Biochemist: The target is an acyl carrier protein from Anaerotignum, with this sequence: MLTELIEMIKDTFAPEVEVTGDTAIKTDLNLDSFEIINLIGMLEDKYNIDINALDIVSLITVHDICNYIENKKLS

The starting antibody Fv, numbered sequentially along each chain, is: VH: DVQLQESGPSLVKPSQTLSLTCSVTGDSVTNRRWSWIRKFPGNRLEYMGYVKIDGGTDYNPSLKSRISITRDTSKNQYYLDLNSVTTEDTATYYCANRPLSYWGQGTLVTVSA VL: DIVLTQSPATLSVTPGNSVSLSCRASQSVAYNVHWYQQKSHESPRLLIKYANQRESGIPSRFRGRGRGTRFRLSINSVETEDFGMYFCQQRDSDHLTFGGGTKLEIK

Co-folded model of the target and the binder:
């Protein structure tokens, strides 16, 4: 999952920085609010999950996102 | 392969409730988010709303007072109910997943006295 | 509501030529524009998701681009099976809307 998520971020945003599990979505990738909403929608579509709006604030790094998705699929 | 098929009446009288069924094959109705979309005469598309994985719903604000989307796990179906219809609700109704990658064939519903 | 304006309303083209269809959003939607084709007597078909990602099975002659408020769908070397309606669609956190469509017809 982590590798797959990293590739999706690279393909979508073409960042100039290295993307790893520790990469901060907002600050390291310089994503604005619309781009973050866009990313959330892509995750919901790809993994067939509901992402709660209140949980978005806890999704700081790529690793946080990966853990969130894995926990949602285990429910 | 997910497949979707709409069913229901083709004619509904004004002020009645329009009720449609979408039969889902190839996946459980609880495993995906499911939408209703309609196409008016003149080729205008309107997204009506969807049911989430957890069973919650999200409706187009213009329809929120009249629309209900539900599902039945045992029949593997989900439903559209649109209350208090008028002739302006005449359209072809489609069921689809979200993100709209699988669509039913559509069913024309005419609202007429 | 976010309004999507598609232009032109109708586009006549000879097979083998290339075309570009326009979709403009009333406010920024980042990359959250998706393109659909609907041929006569068929259901809509997803072509492009998130501005530039082709759906599986969509020919490479279909290309999407754009960001923010201005988006385009290009069809290189139009084939006879490409004629029909094309719709753009956006999604934000509150609601999902479609453009009015562009009819692609044979010249």
């Amino acid at each position: 999952m982590l590798t797959e998520l990293i590739e999706m971020i690279k393909d979508t945003f073409a960042p100039e920085v290295e993307v790893t599990g520790d990469t901060a979505i907002k600050t390291d990738l310089n994503l604005d609010s619309f781009e973050i909403i866009n990313l959330i929608g892509m995750l919901e579509d790809k993994y067939n999950i509901d992402i709660n709006a209140l949980d978005i604030v806890s999704l700081i790094t790529v690793h946080d996102i990966c853990n969130y998705i894995e926990n949602k699929k285990l429910s | 392969d997910v497949q979707l098929q709409e069913s229901g009446p083709s004619l509904v009288k004004p002020s009645q409730t329009l009720s449609l069924t979408c039969s889902v094959t190839g996946d459980s109705v609880t495993n995906r988010r499911w939408s209703w979309i309609r196409k008016f005469p003149g080729n205008r598309l309107e997204y009506m709303g969807y049911v989430k994985i957890d069973g919650g719903t999200d409706y187009n604000p213009s329809l929120k007072s009249r629309i209900s989307i539900t599902r039945d796990t045992s029949k593997n179906q989900y439903y559209l109910d649109l209350n208090s219809v008028t002739t302006e609700d005449t359209a072809t109704y489609y069921c689809a997943n979200r993100p709209l990658s699988y669509w039913g064939q559509g069913t024309l519903v005419t609202v007429s006295a | 509501d976010i309004v999507l304006t598609q232009s032109p309303a109708t586009l006549s083209v000879t097979p083998g030529n290339s075309v570009s269809l326009s979709c403009r959003a009333s406010q920024s939607v980042a990359y959250n524009v998706h393109w659909y084709q609907q041929k006569s007597h068929e259901s809509p078909r997803l072509l492009i998701k998130y501005a530039n990602q082709r759906e599986s099975g969509i020919p490479s002659r279909f290309r999407g681009r754009g960001r923010g408020t201005r988006f385009r769908l290009s069809i290189n070397s139009v084939e006879t099976e490409d004629f029909g309606m094309y719709f753009c669609q956006q999604r934000d956190s509150d609601h999902l809307t479609f453009g009015g469509g562009t009819k692609l017809e044979i010249k």

Structural biologist: Every structure and binding effect here, however plausible, is computed rather than measured.

Biochemist: What happens with heavy-chain Ile53Gln plus light-chain Ala30Val and Tyr31Gln?

Structural biologist: Ile53 lies against target Asn48, Ile49 and Asp50, Ala30 against target Phe34, and Tyr31 against target Phe13. The design ranks worse than the start, which remains the baseline. Val30 keeps its contact, but both glutamines only graze the target, so lost packing may be responsible.

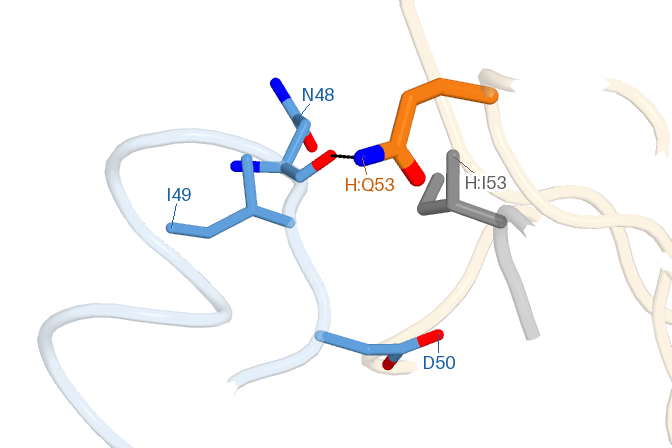
Heavy-chain Ile53Gln beside target Asn48, Ile49 and Asp50, with the old side chain gray, the new one orange and target residues blue. These views use one predicted model apiece and draw its polar contacts as dashes; some don't hold up in repeat predictions, and the text doesn't count them.

Biochemist: And heavy-chain Pro99Tyr with light-chain Tyr50Phe?

Structural biologist: Pro99, in CDR-H3, rests on target Asp45. Tyr50, in CDR-L2, packs against target Asn38 and Met42 and hydrogen-bonds to Asp45 and the Gly41 and Met42 backbone. The pair is predicted to impair binding severely, and no reliable pose emerges. The missing hydroxyl or the bulk at 99 could be responsible.

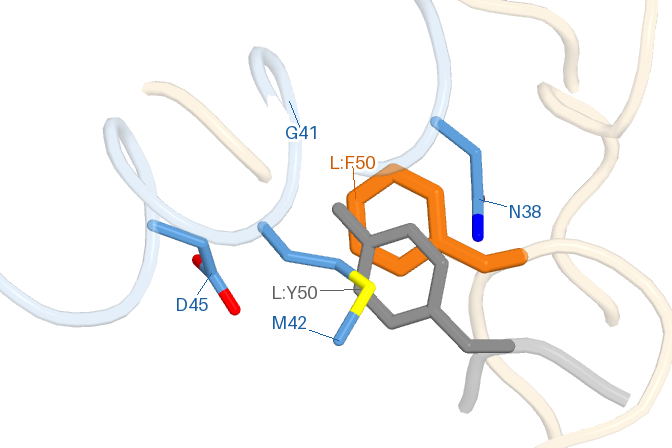
Light-chain Tyr50Phe with target Asn38, Gly41, Met42 and Asp45.

Biochemist: What about heavy-chain Asp54Ser and Gly56Asp with light-chain Asp92Phe?

Structural biologist: Asp54 makes a backbone hydrogen bond to target Asp50, putting two negative charges close together. The other two have no steady contact. This design is expected to help and becomes the baseline. Ser54 keeps the bond without the repulsion, Phe92 reaches hydrophobic target Phe34 and Ile37, and Asp56 stays clear. Either charge relief or new packing could explain the gain.

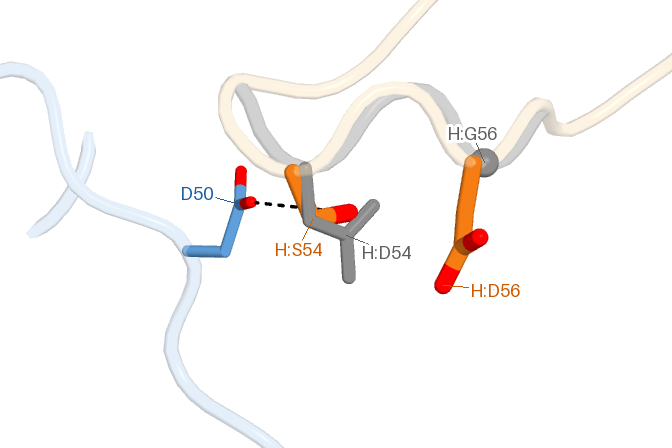
Heavy-chain Asp54Ser and Gly56Asp with target Asp50.

Biochemist: How do heavy-chain Thr30Ile and light-chain Asn32Glu fare?

Structural biologist: Thr30 has no lasting contact, while Asn32, in CDR-L1, forms a backbone hydrogen bond with target Asn38. The combination is predicted to improve binding, so both carry forward. Ile30 stays off the target, but Glu32 leans on target Ile37. Light-chain Ala30 also gains Ile37, and Tyr31 gains target Phe34 and Asn38. Closer seating of that loop may outweigh some lost heavy-chain contacts.

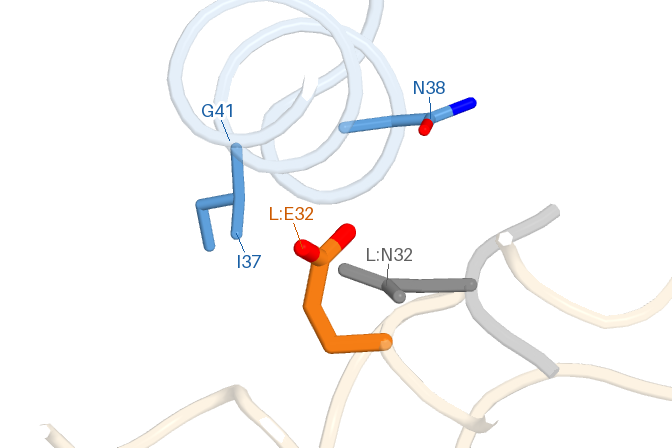
Light-chain Asn32Glu with target Ile37, Asn38 and Gly41.

Biochemist: Suppose we add heavy-chain Ile53Tyr and Arg98Lys with light-chain Glu32Tyr?

Structural biologist: Ile53 now sits against target Asn48, which Arg98 just brushes, and Glu32 is on target Ile37. The design ranks far worse, and the baseline stands. Tyr53 hydrogen-bonds to the Asn48 backbone, Lys98 forms a salt bridge with target Asp50, and Tyr32 keeps Ile37. However, heavy-chain Lys52 and light-chain Ala30 and Tyr31 lose contacts, perhaps because the larger rings disturb the fit.

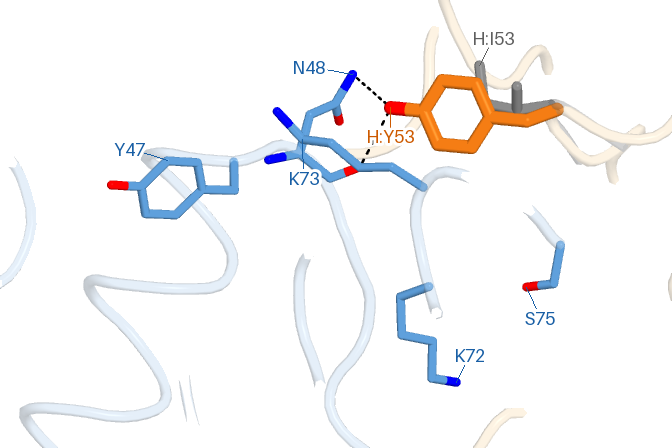
Heavy-chain Ile53Tyr near target Tyr47, Asn48 and Lys72, with the old binder laid onto the new pose.

Biochemist: What of heavy-chain Tyr50Arg together with light-chain Tyr50Gly?

Structural biologist: The heavy-chain tyrosine hydrogen-bonds to target Asp50, and the light-chain one engages target Gly41, Met42 and Asp45. Replacing both is expected to hurt badly. The arginine only skims target Glu44 and Asp45, the glycine holds nothing steadily, and the pose shifts, loosening CDR-L1 from target Phe34. Two anchors have probably gone at once.

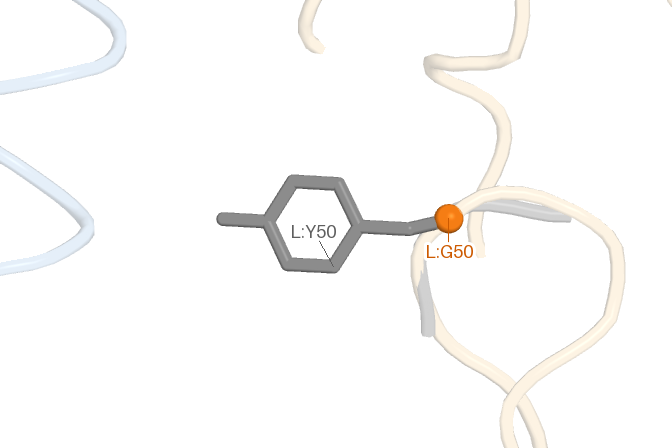
Light-chain Tyr50Gly, with the old binder laid onto the new pose.

Biochemist: And light-chain Tyr50Ser alone?

Structural biologist: The tyrosine covers target Gly41 and Met42 and hydrogen-bonds to their backbone and to Asp45. The mutation is predicted to be highly damaging, leaving no trustworthy pose. Serine offers a hydroxyl but presumably lacks the reach and packing surface of the ring.

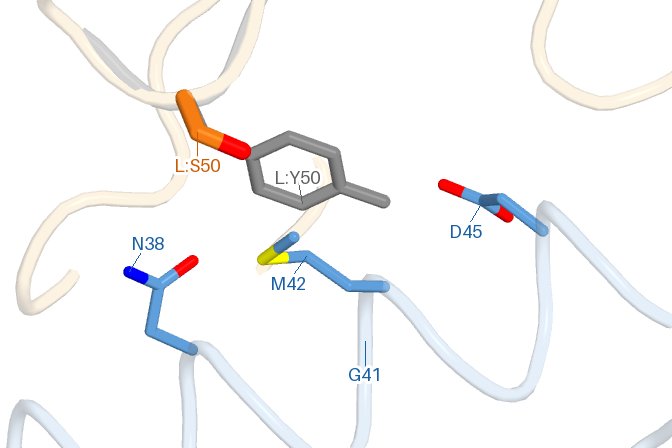
Light-chain Tyr50Ser laid onto the earlier pose, with target Asn38, Gly41, Met42 and Asp45.

Biochemist: What does light-chain Asp94Pro do?

Structural biologist: Asp94, in CDR-L3, has no stable target contact. The mutation is predicted to be advantageous and joins the baseline. Proline makes no contact either, and light-chain Tyr50 loses its bond to the target Met42 backbone, so contacts don't explain the gain. Proline may stiffen the loop, or shedding a negative charge may suit this acidic target.

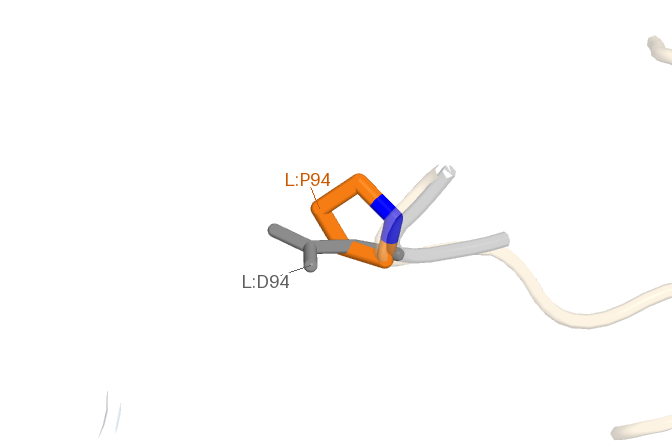
Light-chain Asp94Pro, with no target residue close enough to draw.

Biochemist: What if light-chain Glu32Asn restores the original residue?

Structural biologist: Glu32 rests against target Ile37. Reverting it is expected to reduce affinity sharply, so glutamate stays. Asn32 packs against and hydrogen-bonds to target Asn38, but heavy-chain Arg32 and Arg33 lose target Asn48, and Arg33 trades its bond to Ile49 for contacts with Glu44. Glutamate seems to support a better overall seating, which extra local hydrogen bonds cannot replace.

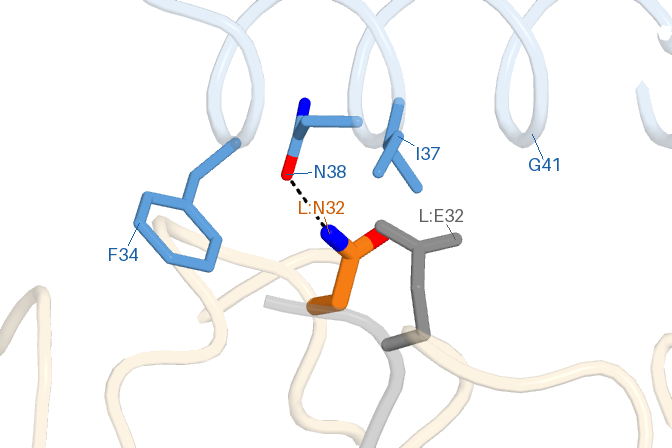
Light-chain Glu32Asn with target Phe34, Ile37, Asn38 and Gly41.

Biochemist: How about heavy-chain Arg98Lys with light-chain Ser28Gly and Tyr50Leu?

Structural biologist: Arg98 and Ser28 lightly touch target Asn48 and Phe34 respectively, while Tyr50 holds target Gly41, Met42 and Asp45. This ranks worse than the baseline. In a different pose, Lys98 pairs with target Asp50, Gly28 loses touch, and Leu50 meets target Ile37 and Ile40. Leucine can pack, but its side chain cannot hydrogen-bond, which may favor the move.

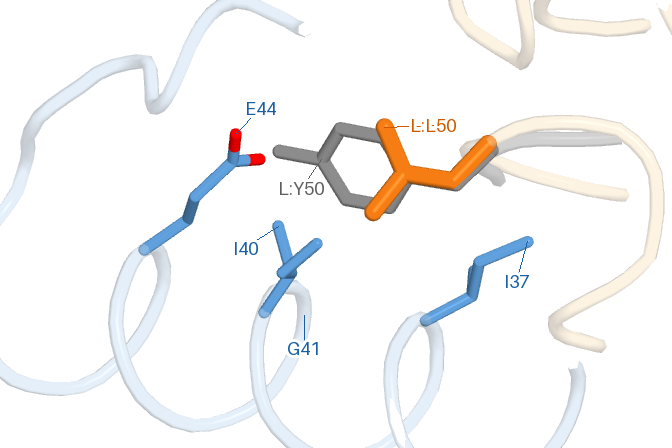
Light-chain Tyr50Leu with target Ile37, Ile40, Gly41 and Glu44, the old binder laid onto the new pose.

Biochemist: And heavy-chain Tyr50Glu with light-chain Ser28Tyr and Tyr50Lys?

Structural biologist: Heavy-chain Tyr50 bonds to target Asp50, Ser28 grazes target Phe34, and light-chain Tyr50 grips target Gly41, Met42 and Asp45. The set is predicted to impair binding greatly, with no dependable pose. Glutamate might repel Asp50 and lysine lacks the flat ring, but their effects cannot be separated from that of Tyr28.

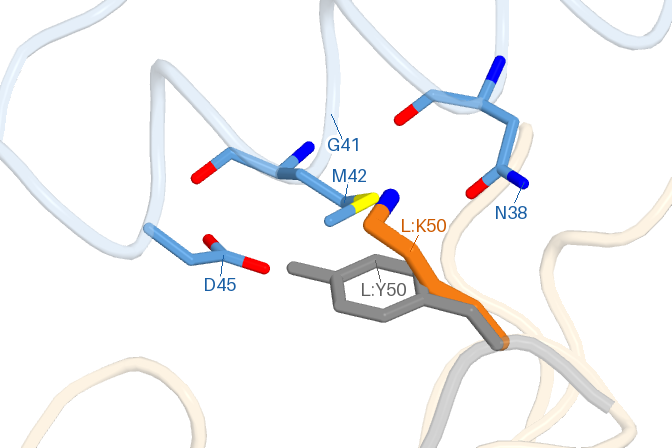
Light-chain Tyr50Lys laid onto the earlier pose, with target Asn38, Gly41, Met42 and Asp45.

Biochemist: What happens with Arg32Tyr, Lys52Asp and Pro99Glu, all heavy-chain?

Structural biologist: The original residues contact target Asn48, Asp50 and Asp45 respectively. The design ranks far worse and yields no convincing pose. It removes two positive charges and adds two negative ones where target aspartates lie, so repulsion is a likely cause.

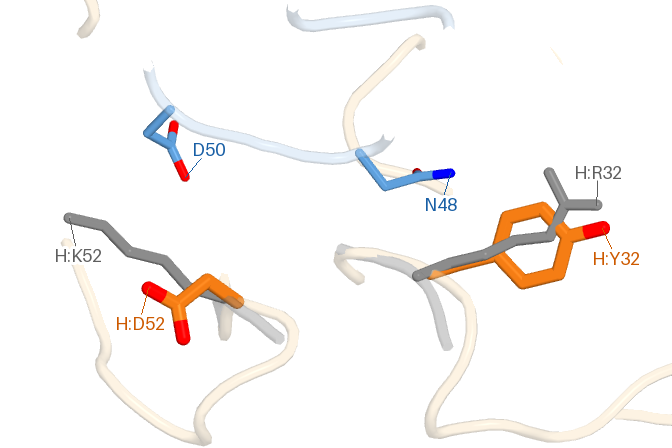
Heavy-chain Arg32Tyr and Lys52Asp laid onto the earlier pose, with target Asn48 and Asp50.

Biochemist: How does light-chain Tyr31Lys compare?

Structural biologist: Tyr31 spreads across target Phe34, Glu35 and Asn38. The mutation is expected to hurt considerably. Lys31 touches target Asp11 instead, the pose shifts, and heavy-chain Arg32 and Arg33 leave target Asn48. A broad ring apparently matters more here than a charge complementary to the target.

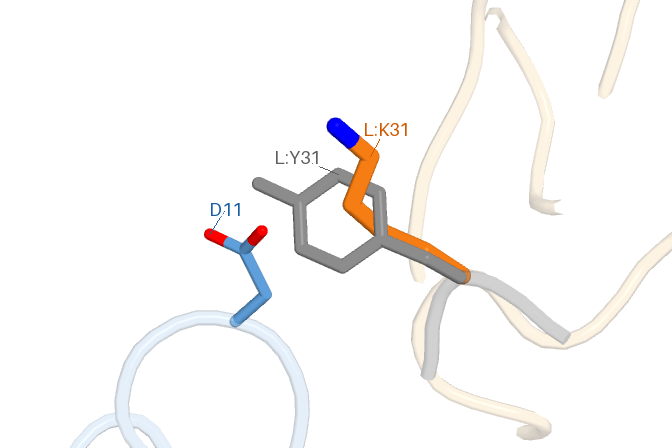
Light-chain Tyr31Lys with target Asp11, the old binder laid onto the new pose.

Biochemist: And heavy-chain Ile53Thr with light-chain Ala30Tyr?

Structural biologist: Ile53 contacts target Asn48, and Ala30 contacts target Phe34 and Ile37. The pair is predicted to be tolerated, ranking about level, so the baseline is unchanged. Thr53 only brushes Asn48, heavy-chain Arg33 gains a backbone bond to it, and Tyr30 keeps alanine's partners. Both positions may have some latitude, or their effects may cancel.

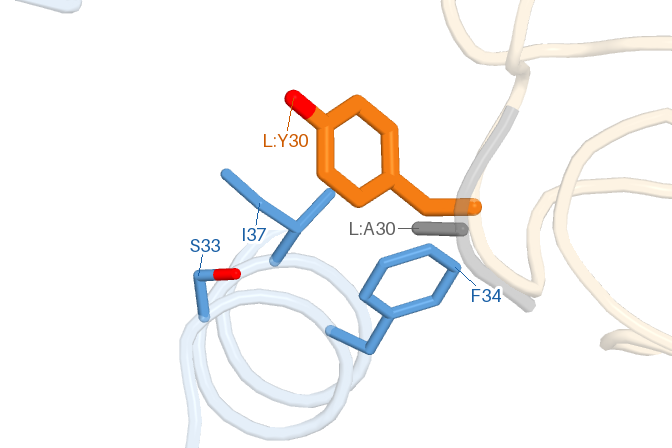
Light-chain Ala30Tyr with target Ser33, Phe34 and Ile37.

Biochemist: What about heavy-chain Asn31Asp?

Structural biologist: Asn31, in CDR-H1, makes only glancing contact with target Asn48. The mutation is predicted to be very damaging. Aspartate touches Asn48 just as lightly, so the contacts offer no explanation, though longer-range repulsion from the acidic target is possible.

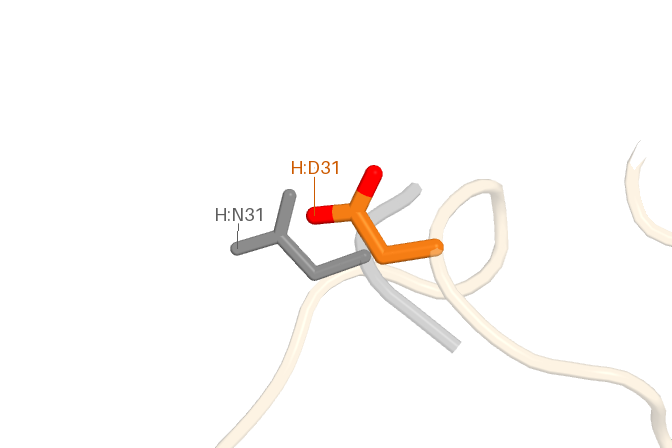
Heavy-chain Asn31Asp, with no target residue close enough to draw.

Biochemist: And light-chain Arg91Tyr?

Structural biologist: Arg91, in CDR-L3, lies against target Gly41 and forms salt bridges with Glu44 and Asp45. The mutation is expected to reduce affinity and is not kept. Tyr91 packs against and hydrogen-bonds to Asp45, but a neutral ring probably cannot make up for both charge pairs.

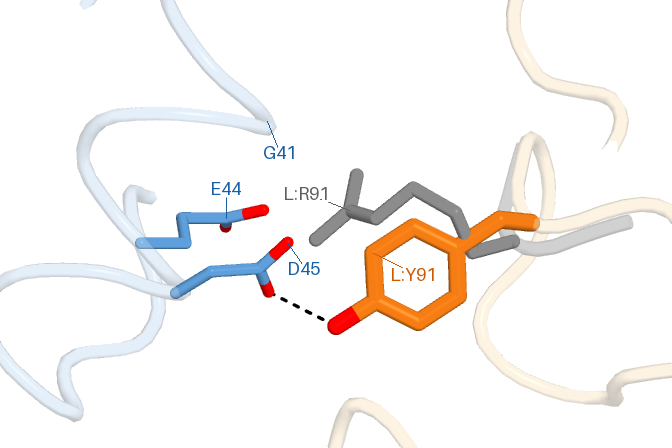
Light-chain Arg91Tyr with target Gly41, Glu44 and Asp45.

Biochemist: Which design is best overall?

Structural biologist: The one carrying heavy-chain Thr30Ile, Asp54Ser and Gly56Asp with light-chain Asn32Glu, Asp92Phe and Asp94Pro. It ranks far better than the start and has a confidently predicted interface. Its sequence is: VH: DVQLQESGPSLVKPSQTLSLTCSVTGDSVINRRWSWIRKFPGNRLEYMGYVKISGDTDYNPSLKSRISITRDTSKNQYYLDLNSVTTEDTATYYCANRPLSYWGQGTLVTVSA VL: DIVLTQSPATLSVTPGNSVSLSCRASQSVAYEVHWYQQKSHESPRLLIKYANQRESGIPSRFRGRGRGTRFRLSINSVETEDFGMYFCQQRFSPHLTFGGGTKLEIK

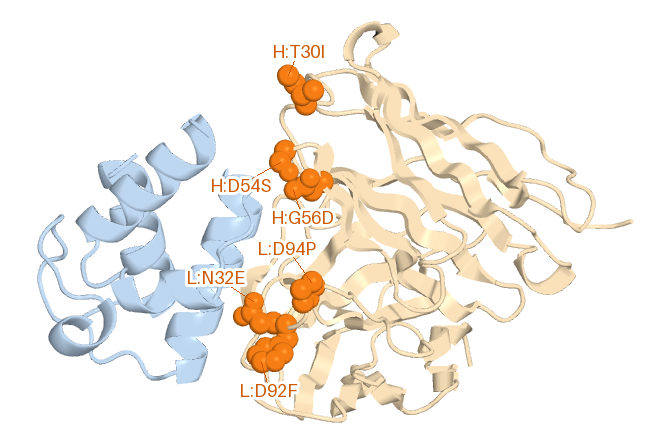
The final complex, target pale blue and binder pale orange, with side chains that differ from the start as orange spheres.

Biochemist: So what does this target want from a binder?

Structural biologist: The predictions favor positive charges and hydrogen-bond donors facing target Glu44, Asp45 and Asp50. Light-chain Arg91 and heavy-chain Arg33 supply salt bridges, with heavy-chain Tyr50 and Lys52 also meeting Asp50. Light-chain Tyr50 appears to need both ring and hydroxyl over target Gly41, Met42 and Asp45, since every design replacing it ranks worse.

Around target Phe34 and Ile37 they favor packing, from an aromatic at light-chain 31, glutamate rather than asparagine at 32, and possibly phenylalanine at 92. Proline is preferred to aspartate at light-chain 94.

They disfavor aspartate at heavy-chain 31 and probably acids directly facing the target's aspartates, although light-chain Glu32 shows that negative charge can fit elsewhere. They also argue against gaining a hydrogen bond or salt bridge at the cost of the packing that seats both chains.